The starting design is a nanobody of 115 residues, modelled against a bacterial ABM domain-containing protein. Every structure and binding outcome here is a computed prediction, and none has been measured in an assay.

Target sequence: MRIIRVSYTVQQDYVDTNKRNIEKVMNDLRELNHPGMKYASFLEPDGKTFMHFAMYPDEQTLQILNNLPSFITFRKALKESMPEVPPKSVDLSLVASAYELWPGLKID

Starting nanobody: QVQLQESGGGLVQAGGSLRLSCAASGSISDFRFLTWYRQAPGKQREWVATMLSTGVIIYASSVEGRFTLSRDNAKNTVYLQMNSLKPEDTAVYYCNLIQRRVQYWGQGTQVTVSS

Co-folded model of the target and the binder:
Amino acid sequence: MRIIRVSYTVQQDYVDTNKRNIEKVMNDLRELNHPGMKYASFLEPDGKTFMHFAMYPDEQTLQILNNLPSFITFRKALKESMPEVPPKSVDLSLVASAYELWPGLKID
Amino acid sequence: QVQLQESGGGLVQAGGSLRLSCAASGSISDFRFLTWYRQAPGKQREWVATMLSTGVIIYASSVEGRFTLSRDNAKNTVYLQMNSLKPEDTAVYYCNLIQRRVQYWGQGTQVTVSS
């Protein structure tokens, strides 16, 4: 199981472009509809700091995202936008969950 | 409209091989995702492998190194070569196509692996 939080702060004039690029990724993920993938993007109160939260049952599920053309384009465009705070990825360990995160799915 | 029909399932001993085919009634050259799923009785449908529109193929960890996904655009057919089969590979295998924002499913083919 991989649980990943990514945080970064974009320049103010890039906020709308970043949202549009995220929506293209989300459309591809909705179309794929992988049963084990959870992925969401959040915006902090400053209006320009994004936090992405994702859960993957295995490394191969994460590799699907890393190989999506929309995600590759999103990451390249973000890097080229010279964000005020670069993306920082943090692997999380599950401490507890009140509910099943992947009902019926076997996680290695 | 595209219709998908799987074939090539059957009974095989552990360690054996099978090749599943998924024949499409029309062109699959514009696919977004080509996926095999499987479902054992009483279990949730399990993802097996996906080919992305770029040609990149990703396999579930349970089958990587044993299964090979491929396609033949001239025949509009997707293949799943299954080697070193184990009893836990016993399931109905489903072909899935996402193309032009439409999802297509085959009816499935039974694979039974005896010990």

Numbering runs sequentially along each chain and follows no antibody scheme.

The nanobody sits across two helical stretches of the target. On one, its CDR1 residue Arg32 forms salt bridges with the target's Asp28 and Glu31, and Ile98 of CDR3 rests against Glu31. The binder's Phe33 lies against the target's Glu31, Leu32 and Leu68. CDR2 covers the other stretch, with Ile58 on the target's Gln60, Gln63 and Ile64, Leu52 and Val56 on Asn67, and Thr54 on Pro69.

The framework also takes part. Its Trp47 meets the target's His34, Gln60 and Ile64, its Glu64 hydrogen-bonds to Gln60, and its Gln44 touches Gly104. Each step mutates the running best and is compared with it.

## Step 1: F33K/V56L

If the binder undergoes F33K/V56L, its complex with the target is predicted to form far less readily. The variant has no reliable placement, so we can reason only from the old contacts. Binder Phe33 lay against the target's Glu31, Leu32 and Leu68, and binder Val56 against Asn67. Lysine might seem a good partner for Glu31, but it trades a flat, nonpolar ring for a charge beside leucines. That is a plausible cause, although the larger residue at 56 may contribute. The starting design remains the running best.

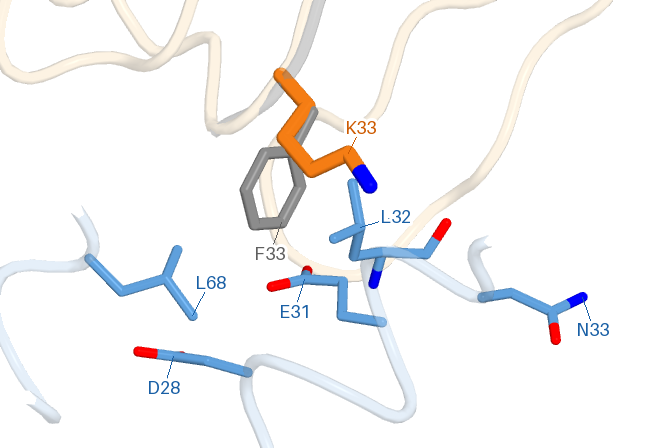
F33K, laid onto the earlier design's pose, with the old side chain in gray, the new one in orange and the target's Asp28, Glu31, Leu32, Asn33 and Leu68 in blue. These views use one predicted model apiece and draw its polar contacts as dashes; the text goes by what most predictions agree on, which may be fewer bonds.

## Step 2: S53I/R101Y

Now, when it comes to S53I/R101Y, predicted binding gets worse. In CDR2, Ser53 had no consistent partner, and isoleucine only grazes the target's Pro69. In CDR3, tyrosine brushes the target's Glu31 as lightly as Arg101 did. Binder Tyr37 gains a hydrogen bond to the backbone of target Leu32, so the contacts do not explain the decline. Neither mutation is kept.

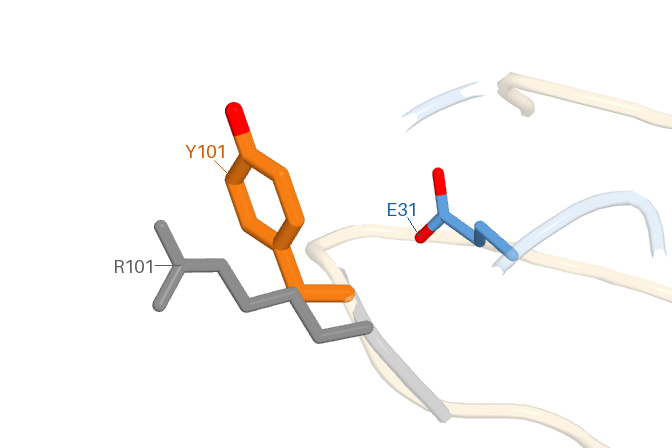
R101Y beside the target's Glu31.

## Step 3: I98V/R101G/Q103N

For the I98V/R101G/Q103N variant, the interface with the target is predicted to bind better. All three mutations lie in CDR3, near the target's Glu31. Valine keeps the packing that Ile98 provided, and glycine, like Arg101 before it, makes only glancing contact. Gln103 had no steady partner, whereas the shorter Asn103 hydrogen-bonds to the backbone of Glu31. Binder Phe33 also reaches the target's Asp28.

Smaller side chains may let the loop settle against the helix, and the new hydrogen bond may hold it there, but the credit belongs to the set. All three mutations enter the running best.

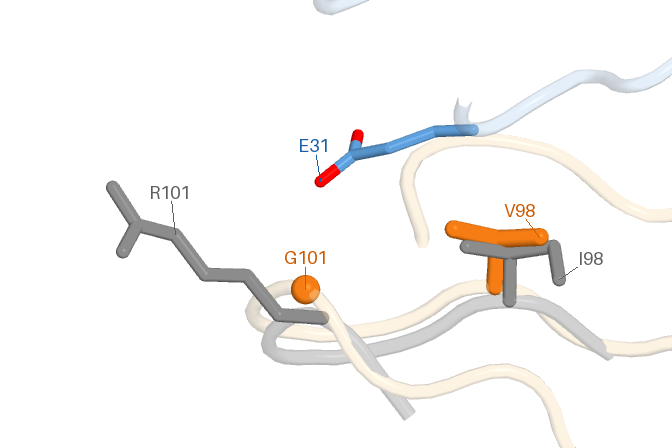
I98V and R101G with the target's Glu31.

## Step 4: R32N/I58L

If the binder undergoes R32N/I58L, the complex is expected to form more readily. Binder Arg32 had salt bridges to the target's Asp28 and Glu31, and the neutral asparagine merely skims Glu31. At binder position 58, leucine keeps the contacts with Gln63 and Ile64 but lets go of Gln60. Elsewhere, binder Glu46 comes to rest on target Leu105, and Phe33 loses its contact with Glu31.

These contacts offer no clear reason for the gain. Leucine branches farther from the backbone than isoleucine and may fit the helix better, but the paired change cannot establish that. Both mutations are carried forward.

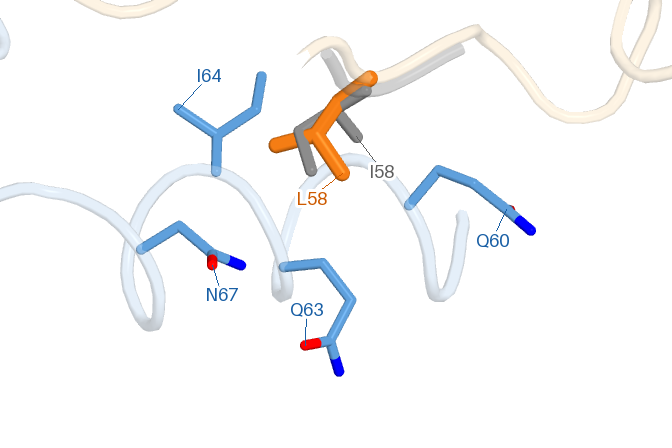
I58L with the target's Gln60, Gln63, Ile64 and Asn67.

## Step 5: T50F

When it comes to T50F, computed binding gets much worse. Thr50, in CDR2, lightly touched the target's Leu32, and with phenylalanine there the binder finds no dependable position. A light contact can look like room to fill, yet this single mutation suggests that the space cannot take an aromatic ring. Threonine stays.

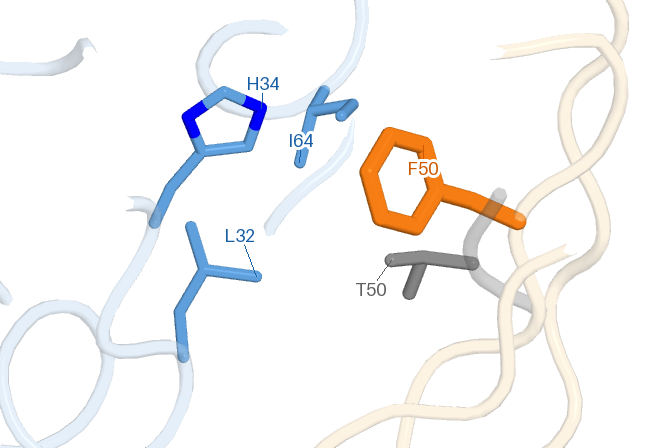
T50F among the target's Leu32, His34 and Ile64.

## Step 6: T50L/L58N/G101L

For the T50L/L58N/G101L variant, the modelled interface binds far worse, and the complex has no trustworthy arrangement. Leucine adds bulk at both binder 50, near the target's Leu32, and binder 101, near Glu31. Asparagine puts a polar amide where Leu58 lay against the target's Gln63 and Ile64. Either crowding or the loss of nonpolar packing could be responsible. The running best is unchanged.

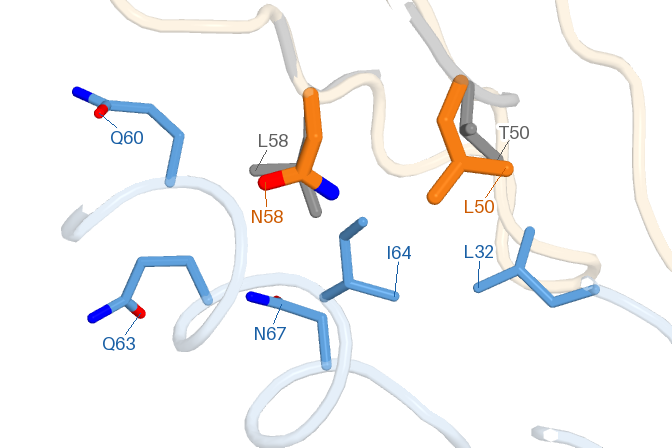
L58N and T50L, laid onto the earlier design's pose, with the target's Leu32, Gln60, Gln63, Ile64 and Asn67.

## Step 7: F33K/L58M/G101H

With F33K/L58M/G101H, the complex is predicted to form much less readily. No convincing pose emerges. The binder gives up the ring that covered the target's Asp28, Leu32 and Leu68, puts a more flexible side chain beside Gln63 and Ile64, and adds a histidine near Glu31. F33K is shared with step 1, which strengthens the suspicion that the ring matters without isolating its effect. All three mutations are dropped.

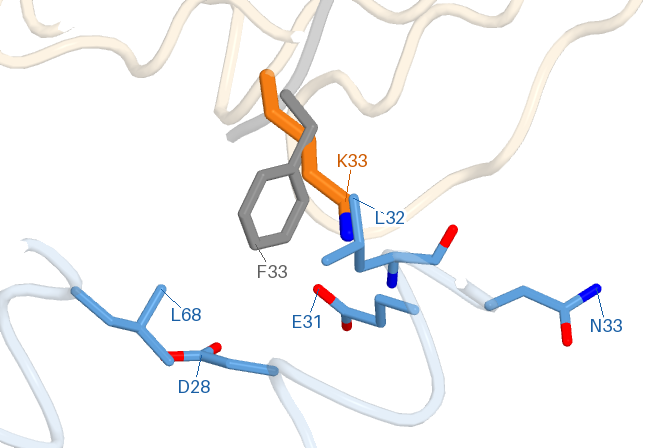
F33K, laid onto the earlier design's pose, with the target's Asp28, Glu31, Leu32, Asn33 and Leu68.

## Step 8: L52P

Now, when it comes to L52P, predicted binding gets far worse. Binder Leu52 sat against the target's Asn67, which proline hardly reaches. Proline also restricts the backbone and lacks an amide hydrogen, so it may distort CDR2 as well as shrinking the contact. Because the mutation comes alone, the loss can be assigned to this position. Leucine is retained.

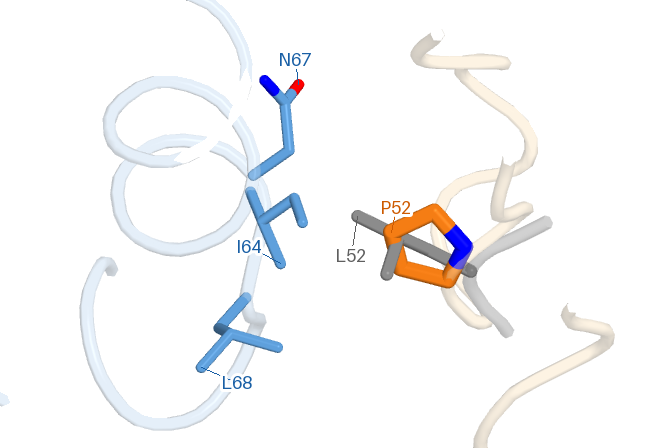
L52P with the target's Ile64, Asn67 and Leu68.

## Step 9: T50M/S53K

For the T50M/S53K variant, the interface is expected to bind far worse. The binder's Thr50 and Ser53 only grazed the target's Leu32 and Pro69, respectively, and the variant cannot be placed with confidence. Phenylalanine, leucine and methionine at 50 have now all accompanied a lost pose. That fits a tight space, though here the lysine may share the blame. Neither change is adopted.

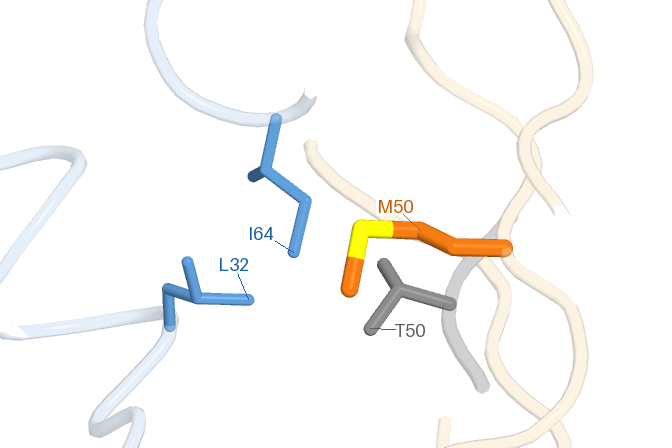
T50M near the target's Leu32 and Ile64.

## Step 10: L52D/V56E/L58V

If the binder undergoes L52D/V56E/L58V, its complex is predicted to form far less readily, with no settled pose. Binder Leu52 and Val56 both leaned on the target's Asn67, and both become acidic. Carboxylates are costly to remove from water, and neighboring ones repel each other. Valine also shortens the side chain that met the target's Gln63 and Ile64. Together these changes probably undo the nonpolar face of CDR2, and they are discarded.

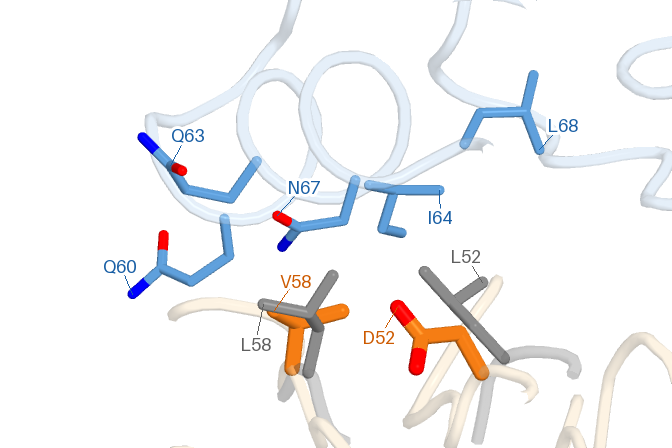
L58V and L52D with the target's Gln60, Gln63, Ile64, Asn67 and Leu68.

## Step 11: S53G/N103D

As for S53G/N103D, computed binding gets worse. Glycine loses the faint contact of binder Ser53 with target Pro69, although binder Thr54 now rests on that proline. Binder Asp103 only brushes the target's Glu31, and the backbone hydrogen bond made by Asn103 is gone. Aspartate resembles asparagine in shape, but it cannot donate a hydrogen bond and brings negative charge toward a glutamate. This is the likelier explanation, though glycine could also loosen CDR2. The running best holds.

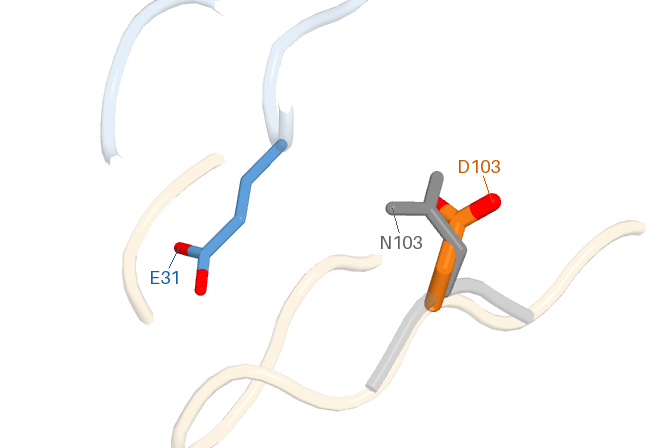
N103D beside the target's Glu31.

## Step 12: L58Y

For the L58Y variant, the interface is predicted to bind much worse. Binder Leu58 fitted against the target's Gln63 and Ile64, whereas tyrosine leaves the binder without a credible placement. Isoleucine and leucine both support a pose here, so a long, rigid ring is probably too much for the site. Leucine stays.

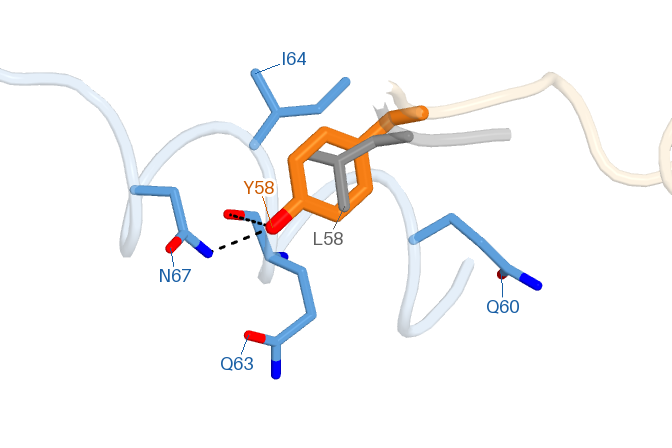
L58Y with the target's Gln60, Gln63, Ile64 and Asn67.

## Step 13: N32D/V56T

If the binder undergoes N32D/V56T, the complex is expected to form about as readily as before. Binder Asn32 had skimmed the target's Glu31, and aspartate now places a like charge close to it. Threonine is similar in shape to Val56 but more polar, and its contact with the target's Asn67 is fainter. Both changes look unfavorable, so the contacts do not account for the even result. The running best is kept.

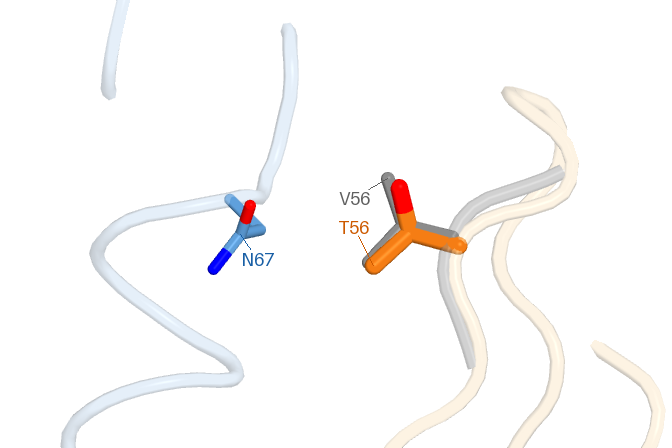
V56T beside the target's Asn67.

## Step 14: F33Y/V56T/G101I

Now, when it comes to F33Y/V56T/G101I, modelled binding gets far worse, and no reliable pose remains. V56T, by the target's Asn67, was tolerated in the previous step, which points toward the other two mutations. Tyrosine adds a hydroxyl to the ring that lay on the target's Asp28, Leu32 and Leu68, and that group might be buried without a partner. Isoleucine adds bulk and removes glycine's flexibility near Glu31. These effects cannot be separated, and none of the mutations is kept.

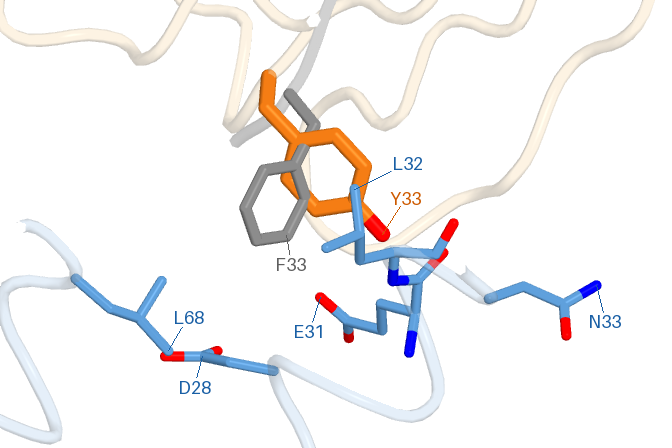
F33Y, laid onto the earlier design's pose, with the target's Asp28, Glu31, Leu32, Asn33 and Leu68.

## Step 15: L52D/L58I/G101V

For the L52D/L58I/G101V variant, the interface is computed to bind far worse, and the binder's position is again uncertain. L58I simply restores the starting residue beside the target's Gln63 and Ile64, so it is unlikely to explain so large a loss. As in step 10, aspartate replaces the leucine that covered the target's Asn67, making it a leading suspect. Valine near Glu31 may also hinder CDR3. The variant is set aside.

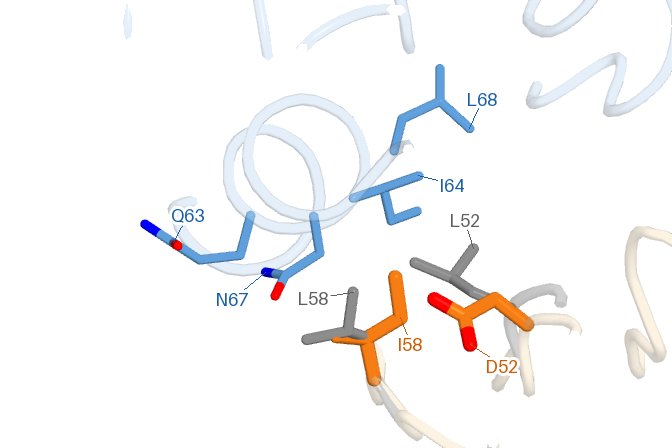
L58I and L52D, laid onto the earlier design's pose, with the target's Gln63, Ile64, Asn67 and Leu68.

## Step 16: N32K

If the binder undergoes N32K, its complex with the target is predicted to form more readily. Where asparagine only skimmed the target's Glu31, lysine forms salt bridges with both Asp28 and Glu31, and binder Phe33 regains its contact with Glu31. These acidic residues lie about a helical turn apart, within reach of one long, positive side chain.

The charge pairing probably explains the gain, although steps 4 and 13 show that the pose survives without it. Lysine is never compared directly with the original arginine. N32K joins the running best.

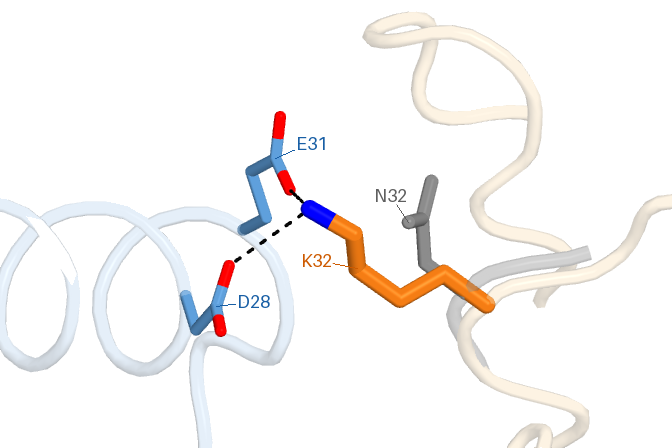
N32K with the target's Asp28 and Glu31.

## The final design

The best design overall carries R32K/I58L/I98V/R101G/Q103N. It is predicted to bind far better than the start, with a confidently modelled interface.

Final nanobody: QVQLQESGGGLVQAGGSLRLSCAASGSISDFKFLTWYRQAPGKQREWVATMLSTGVILYASSVEGRFTLSRDNAKNTVYLQMNSLKPEDTAVYYCNLVQRGVNYWGQGTQVTVSS

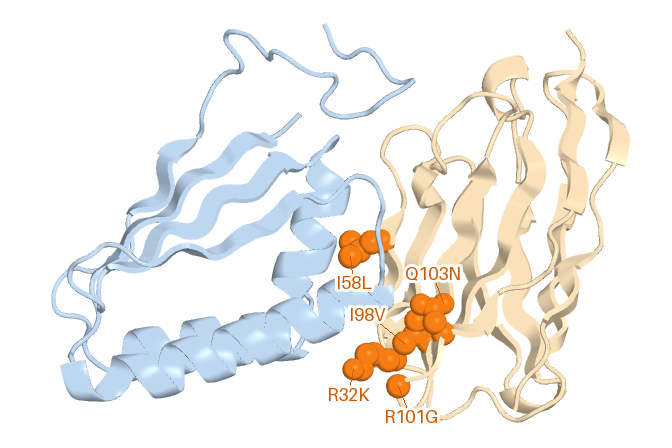
The whole final complex, with the target in pale blue, the binder in pale orange and the side chains that differ from the start as orange spheres.

## What this target wants

Around the target's Asp28 and Glu31, the predictions favor a long, positive side chain at binder position 32 and phenylalanine at 33, which also covers Leu32 and Leu68. In CDR3 they favor Val98, Gly101 and Asn103 as a set, with the asparagine hydrogen-bonding to the backbone of Glu31. Along the other helix, they favor medium-sized nonpolar residues: Leu52 and Val56 against the target's Asn67, and Leu58 against Gln63 and Ile64.

The unmutated framework completes the modelled interface. Its Trp47 lies on the target's His34, Gln60 and Ile64, and its Tyr37 rests on Pro35. The binder's Tyr37 and Arg45 hydrogen-bond to the backbone of Leu32 and Asn33, respectively, while its Ser61 bonds to Asp58 and its Glu64 to Gln60.

The clearest things to avoid, each tested alone, are phenylalanine at binder position 50, proline at 52 and tyrosine at 58. On the weaker evidence of combined mutations, the predictions also disfavor other large residues at 50, lysine or tyrosine at 33, aspartate at 52 or 103, and larger replacements for Gly101.